Mutational analysis of an antibody Fv designed against COA8

The target is human cytochrome c oxidase assembly factor 8 (COA8): APERGAERRDTAPSGVSRFCPPRKSCHDWIGPPDKYSNLRPVHFYIPENESPLEQKLRKLRQETQEWNQQFWANQNLTFSKEKEEFIHSRLKTKGLGLRTESGQKATLNAEEMADFYKEFLSKNFQKHMYYNRDWYKRNFAITFFMGKVALERIWNKLKQKQKKRSN

The starting Fv, with its heavy and light chains each numbered sequentially: VH: EVQLVESGGGLVQPGRSLRLSCAASGFTFSSYAMNWVRQAPGKGLEWVSYISGSGGSTSYADSVQGRFTISRDNGKNSLYLQMNSLRAEDTALYFCARDTEYGDWSFDYWGQGTMVTVSS VL: QSELTQPRSVSGSPGQSVTISCTGTSSNIGAGYDVHWYQQHPGKAPKLLISDNSNRPSGVPDRFSGSKSGNTASLTISGLQAEDEADYYCQSYDSSLDAYVFGTGTDVTVL

All structures and mutational effects described here are computed predictions, not measurements.

The first trial combines heavy G53->S and D104->S, whose original residues lightly touch target E63 and K56, respectively. The model estimates that the pair greatly diminishes binding, so the starting design remains the parent. No reliable pose emerges, and neither mutation can be singled out.

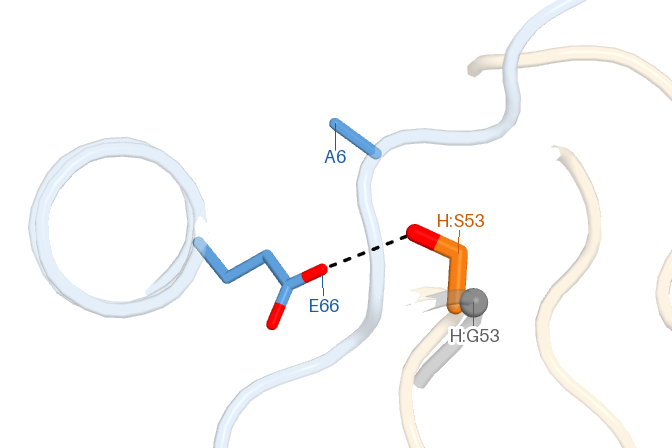
Heavy G53->S near target A6 and E66, with the parent overlaid on the new pose (old side chain gray, new orange, target blue). These views use one predicted model apiece and draw its polar contacts as dashes; the description keeps to bonds found in a majority of the models.

The second trial pairs heavy D104->S, beside target K56, with heavy W105->F, replacing a ring that lies against target Q55, K56 and K59. This variant is predicted to be a weaker binder than the parent. Its placement is uncertain, though the smaller ring may cover those long side chains less well.

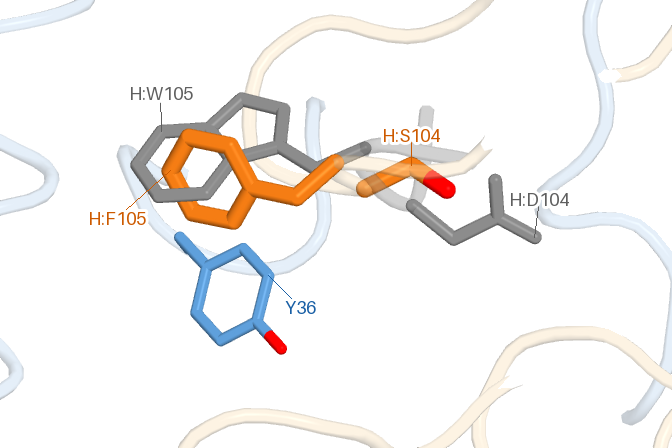
Heavy W105->F and D104->S near target Y36, with the parent overlaid on the new pose.

The third trial joins heavy D104->S, again beside target K56, to heavy A33->G, which alters a residue with no stable target contact. In silico, this looks like a slight upgrade, and it becomes the parent. Heavy S104 still grazes target K56, while heavy G103 gains a backbone hydrogen bond to that lysine, suggesting a small adjustment of the loop.

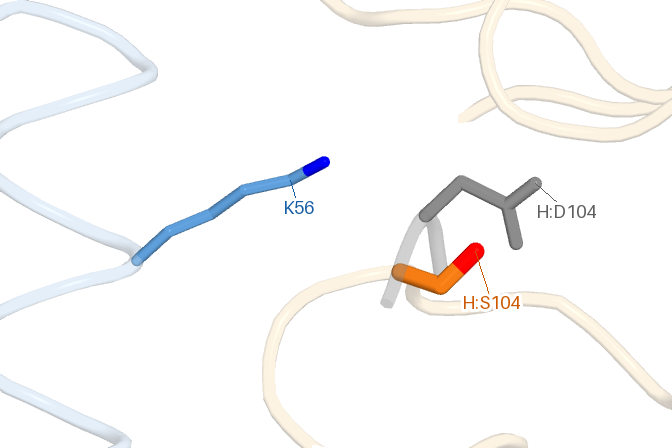
Heavy D104->S beside target K56.

The fourth trial makes heavy S31->N, replacing a hydrogen-bond partner of target D134, and the reversion heavy G33->A, away from the target. The model estimates a large loss of binding. No dependable pose explains it, although every variant so far that combines heavy A33 with S104 has fared poorly.

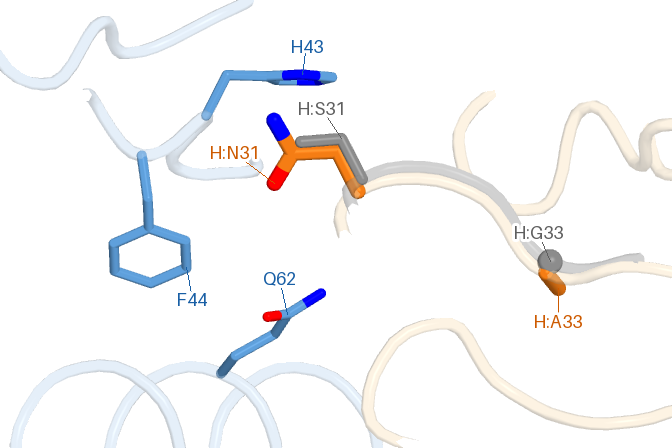
Heavy S31->N and G33->A near target H43, F44 and Q62, with the parent overlaid on the new pose.

The fifth trial introduces heavy G53->S, R98->K and E101->Y. Of the old residues, only the glycine engages the target, through a backbone hydrogen bond to E63. The variant is predicted to bind slightly more strongly and becomes the parent. Heavy S53 now hydrogen-bonds to target R138, heavy Y101 brushes target K137, and heavy K98 makes no lasting contact. Target E63 trades its hydrogen bonds with heavy S52 and S54 for one with heavy Y50, while heavy S52 bonds to target E66. This rearranged polar network may underlie the gain.

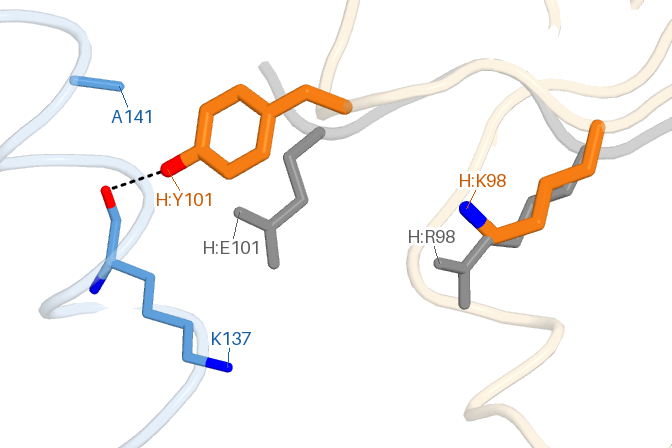
Heavy E101->Y and R98->K with target K137 and A141.

The sixth trial tests heavy Y102->W alone, where the tyrosine rests against target K137. Checked computationally, it looks like a downgrade. The tryptophan packs against target L60, E63, T64, R138, A141 and I142 and hydrogen-bonds to E63. However, heavy S31 loses its bonds to target D134 and R138, and heavy Y50 its bond to target E63. The larger ring apparently gains contact at the expense of the surrounding polar network.

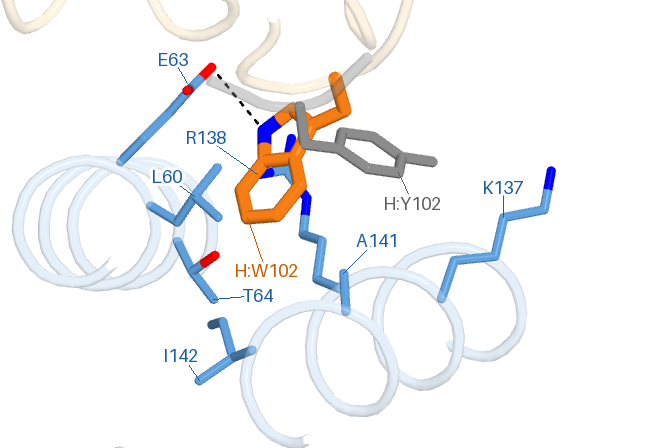
Heavy Y102->W among target L60, E63, T64, K137, R138, A141 and I142.

The seventh trial makes heavy S53->T and Y101->E, replacing a hydrogen-bond partner of target R138 and a glancing contact with target K137. The model estimates essentially unchanged binding, and the parent stays. Heavy E101 forms a salt bridge with target K137, but heavy T53 only skims its neighbors, and heavy S57 loses a hydrogen bond to target E66. These changes plausibly cancel.

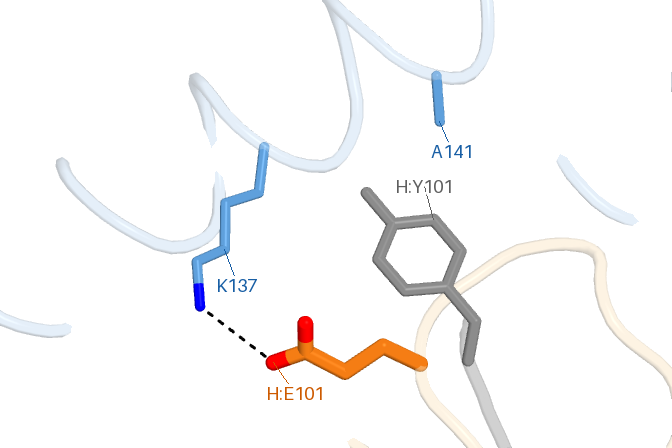
Heavy Y101->E with target K137 and A141.

The eighth trial combines heavy T100->S, Y101->E and S104->D, where only the tyrosine reaches the target, at K137. Predicted binding is about the same as that of the parent, which is retained. The salt bridge to target K137 reappears and heavy Y102 gains contacts, perhaps offset by heavy W105 losing its packing against target Q55.

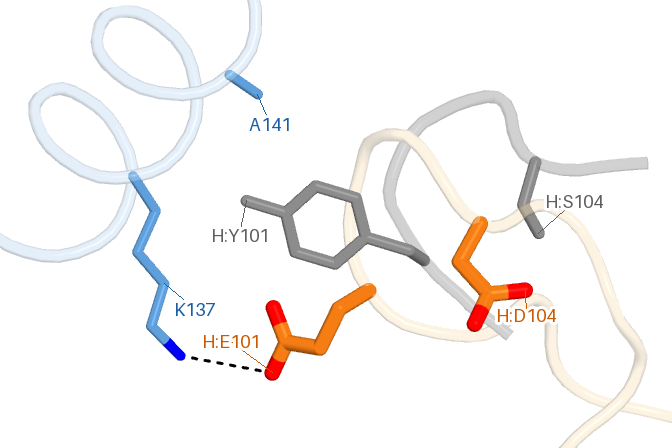
Heavy Y101->E and S104->D with target K137 and A141.

The ninth trial pairs heavy S53->Q, at the hydrogen bond to target R138, with heavy G103->N, at a glycine lacking steady contact in this parent. In silico, this is a severe downgrade. The complex cannot be placed confidently, and either larger side chain might crowd its loop.

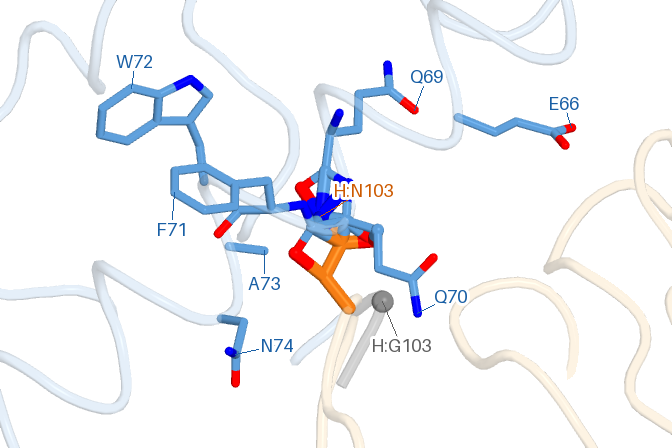
Heavy G103->N near target E66 and Q69 through N74, with the parent overlaid on the new pose.

The tenth trial makes heavy S53->H and Y101->E, changing the residues that meet target R138 and K137. The model estimates sharply diminished binding and finds no reliable pose. This variant differs from the seventh only in having histidine instead of threonine at heavy position 53, which suggests that the site has little room.

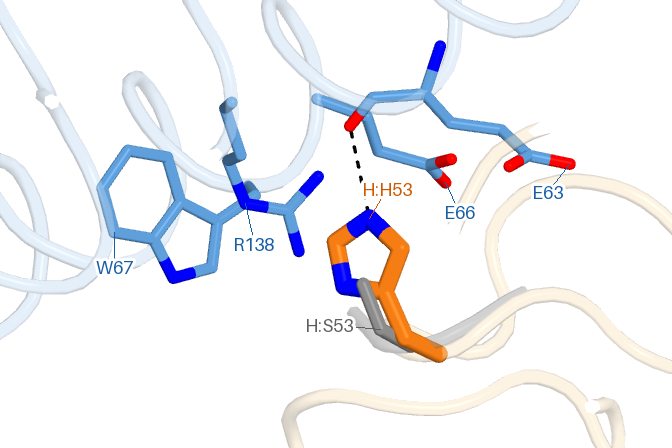
Heavy S53->H with target E63, E66, W67 and R138.

The eleventh trial combines heavy Y101->E and Y102->W, replacing tyrosines that respectively brush and pack against target K137. The variant is predicted to be a slightly stronger binder and becomes the parent. Heavy E101 forms its salt bridge to target K137, heavy W102 lightly touches target A141 and F145, and heavy framework residue N74 gains a hydrogen bond to target Q70. The tryptophan was unfavorable alone, so its effect appears to depend on its neighbor, with glutamate perhaps allowing a less disruptive placement.

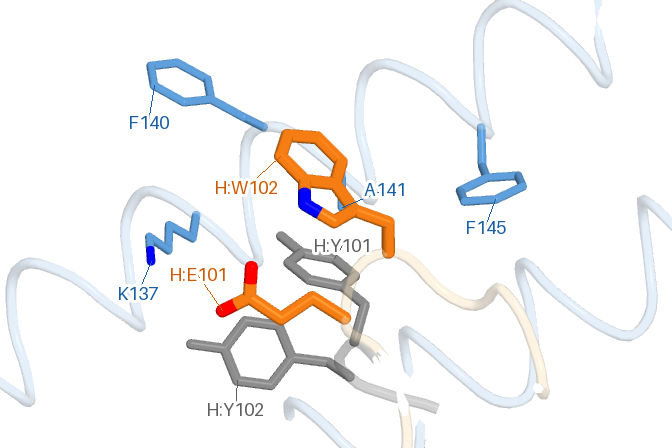
Heavy Y102->W and Y101->E near target K137, F140, A141 and F145, with the earlier parent overlaid on the new pose.

The twelfth trial makes heavy S53->W and W102->Y. The old serine grazes target E63, W67, Q70 and R138, and the old tryptophan target A141 and F145. Computationally, this is a large downgrade, with no settled pose. Again only heavy position 53 distinguishes the variant from the seventh, pointing to excess bulk there.

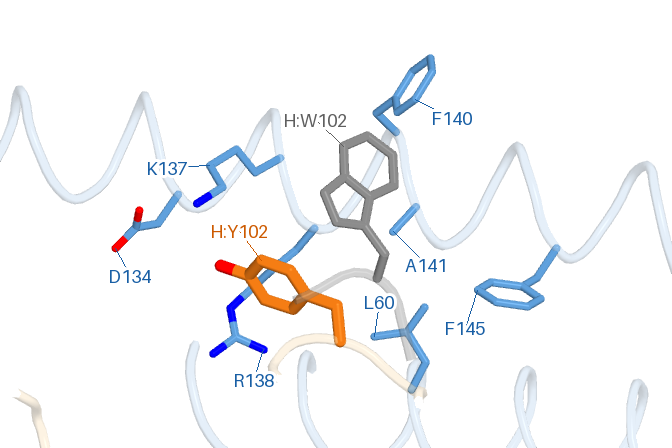
Heavy W102->Y among target L60, D134, K137, R138, A141 and F145.

The thirteenth trial introduces heavy S59->E, T100->Y, W102->F and S104->T. The first two sites have no steady contact, while the tryptophan skims target A141 and F145 and heavy S104 skims target K56. The model estimates that the set greatly boosts binding, and it becomes the parent. Heavy E59 forms a salt bridge with target K59, and heavy F102 packs against target K137 and R138. Heavy Y100 stays clear of the target and heavy T104 remains marginal. Charge pairing and a better-fitting ring are plausible contributors, but no mutation is isolated.

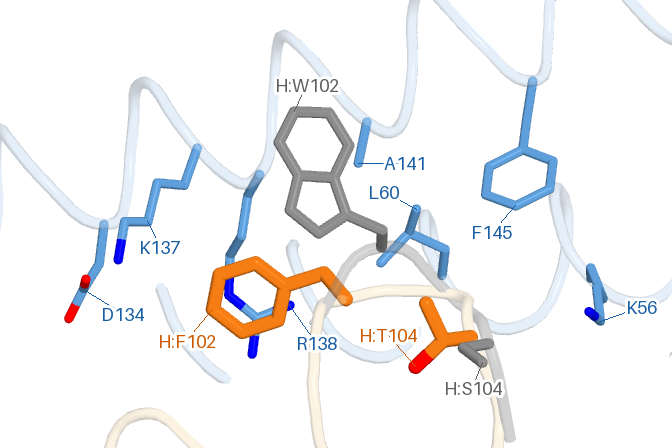
Heavy W102->F and S104->T with target K56, L60, D134, K137, R138, A141 and F145.

The fourteenth trial makes heavy T104->S, at a faint contact with target K56, and heavy S106->G, at a site with no stable contact. The variant is predicted to bind much like the parent and is not kept. Neither new residue engages the target. Light D52 gains a salt bridge to target K56 as heavy E59 loses its own to target K59, possibly an even exchange.

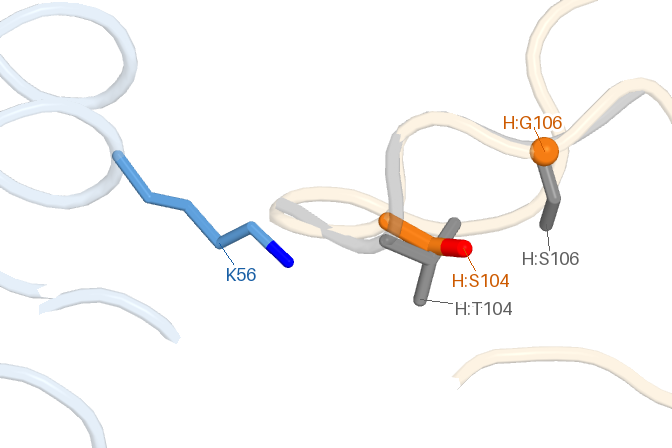
Heavy T104->S and S106->G with target K56.

The fifteenth trial tests light D34->Y, where the aspartate forms a salt bridge with target K56. In silico, this looks like a major downgrade. The tyrosine instead hydrogen-bonds to target K148, and heavy S54, N74 and W105 lose interactions with target E66, Q70 and Q55, respectively. The charge pair probably helps position the whole Fv.

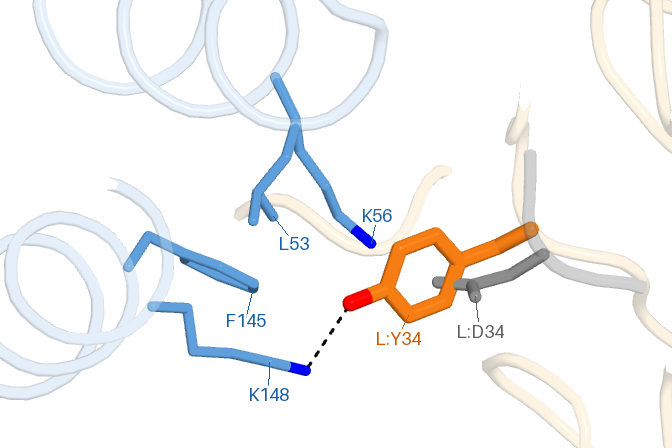
Light D34->Y with target L53, K56, F145 and K148.

The sixteenth trial combines heavy F102->S and T104->S with light G30->E. The phenylalanine lies against target K137 and R138, the threonine grazes target K56, and the glycine has no persistent contact. The model estimates greatly diminished binding and gives no trustworthy pose. Lost aromatic packing is a likely cause, although the added light-chain charge may also contribute.

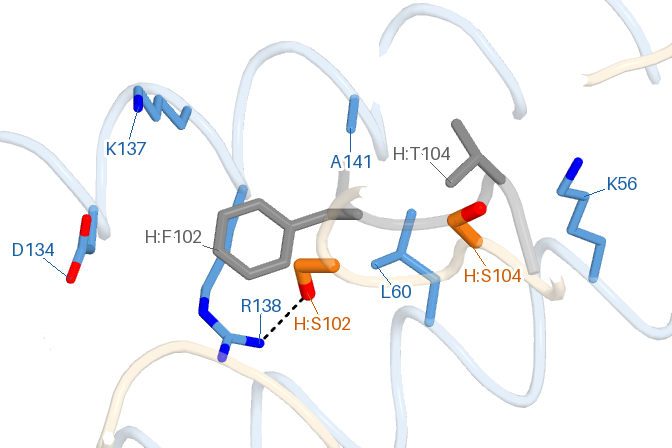
Heavy F102->S and T104->S with target K56, L60, D134, K137, R138 and A141.

The seventeenth trial tests heavy T104->Y, where the threonine just reaches target K56. Predicted binding is about equal to that of the parent, which stands. The tyrosine packs against target F145, and heavy Y32 and E101 gain polar contacts with target K137, but heavy G103 loses its backbone bond to target K56. The position seems to accept bulk without a net benefit.

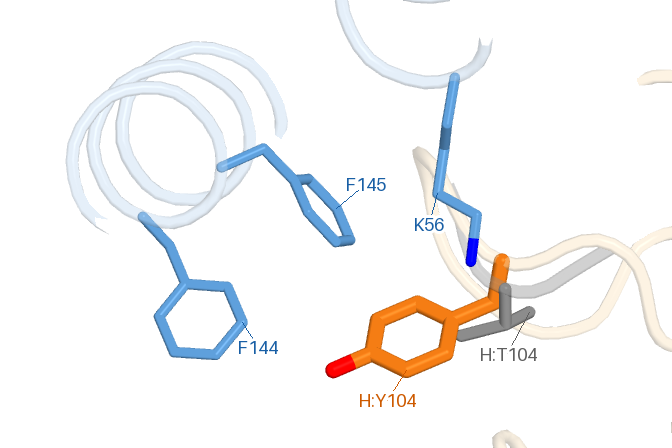
Heavy T104->Y with target K56, F144 and F145.

The best design overall comes from the thirteenth trial and is predicted to bind far better than the start. It carries heavy A33->G, G53->S, S59->E, R98->K, T100->Y, Y102->F and D104->T, with an unchanged light chain.

Its sequence is: VH: EVQLVESGGGLVQPGRSLRLSCAASGFTFSSYGMNWVRQAPGKGLEWVSYISSSGGSTEYADSVQGRFTISRDNGKNSLYLQMNSLRAEDTALYFCAKDYEFGTWSFDYWGQGTMVTVSS VL: QSELTQPRSVSGSPGQSVTISCTGTSSNIGAGYDVHWYQQHPGKAPKLLISDNSNRPSGVPDRFSGSKSGNTASLTISGLQAEDEADYYCQSYDSSLDAYVFGTGTDVTVL

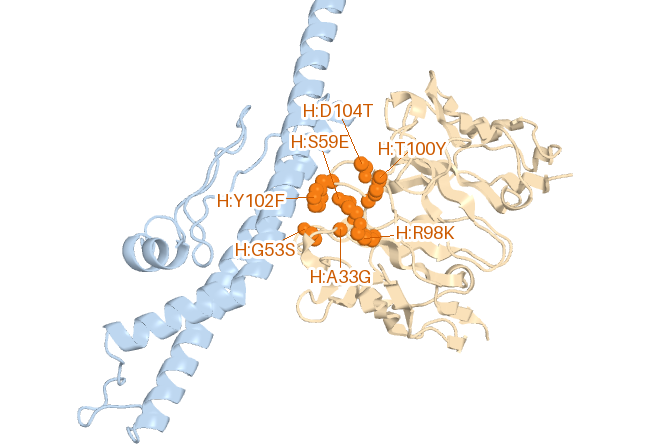
The final complex, with the target pale blue, the binder pale orange and side chains that differ from the start as orange spheres.

The predictions favor a binder that meets the charged helices of COA8 with acidic, aromatic and small polar side chains. Around target K56 and K59, they favor aspartate at light 34 and tryptophan at heavy 105, supported by light Y33 against target P52 and Q55 and by the backbone of heavy G103. Glutamate at heavy 59 complements target K59, though its separate contribution is untested. At heavy 102 they favor a ring lying along target K137 and R138, with phenylalanine in the best design and tryptophan dependent on its neighbor. Serines at heavy 31, 52, 53, 54 and 57, together with heavy Y50 and N74, supply the largely polar contacts to target E63, E66, Q70, D134 and R138.

Heavy 104 tolerates varied side chains in the later parents. The changes to avoid, on these predictions, are residues larger than threonine at heavy 53 and loss of the acid at light 34, and, less certainly, shrinking heavy W105 or removing the ring at heavy 102. Added contacts offer little expected benefit when they displace existing ones.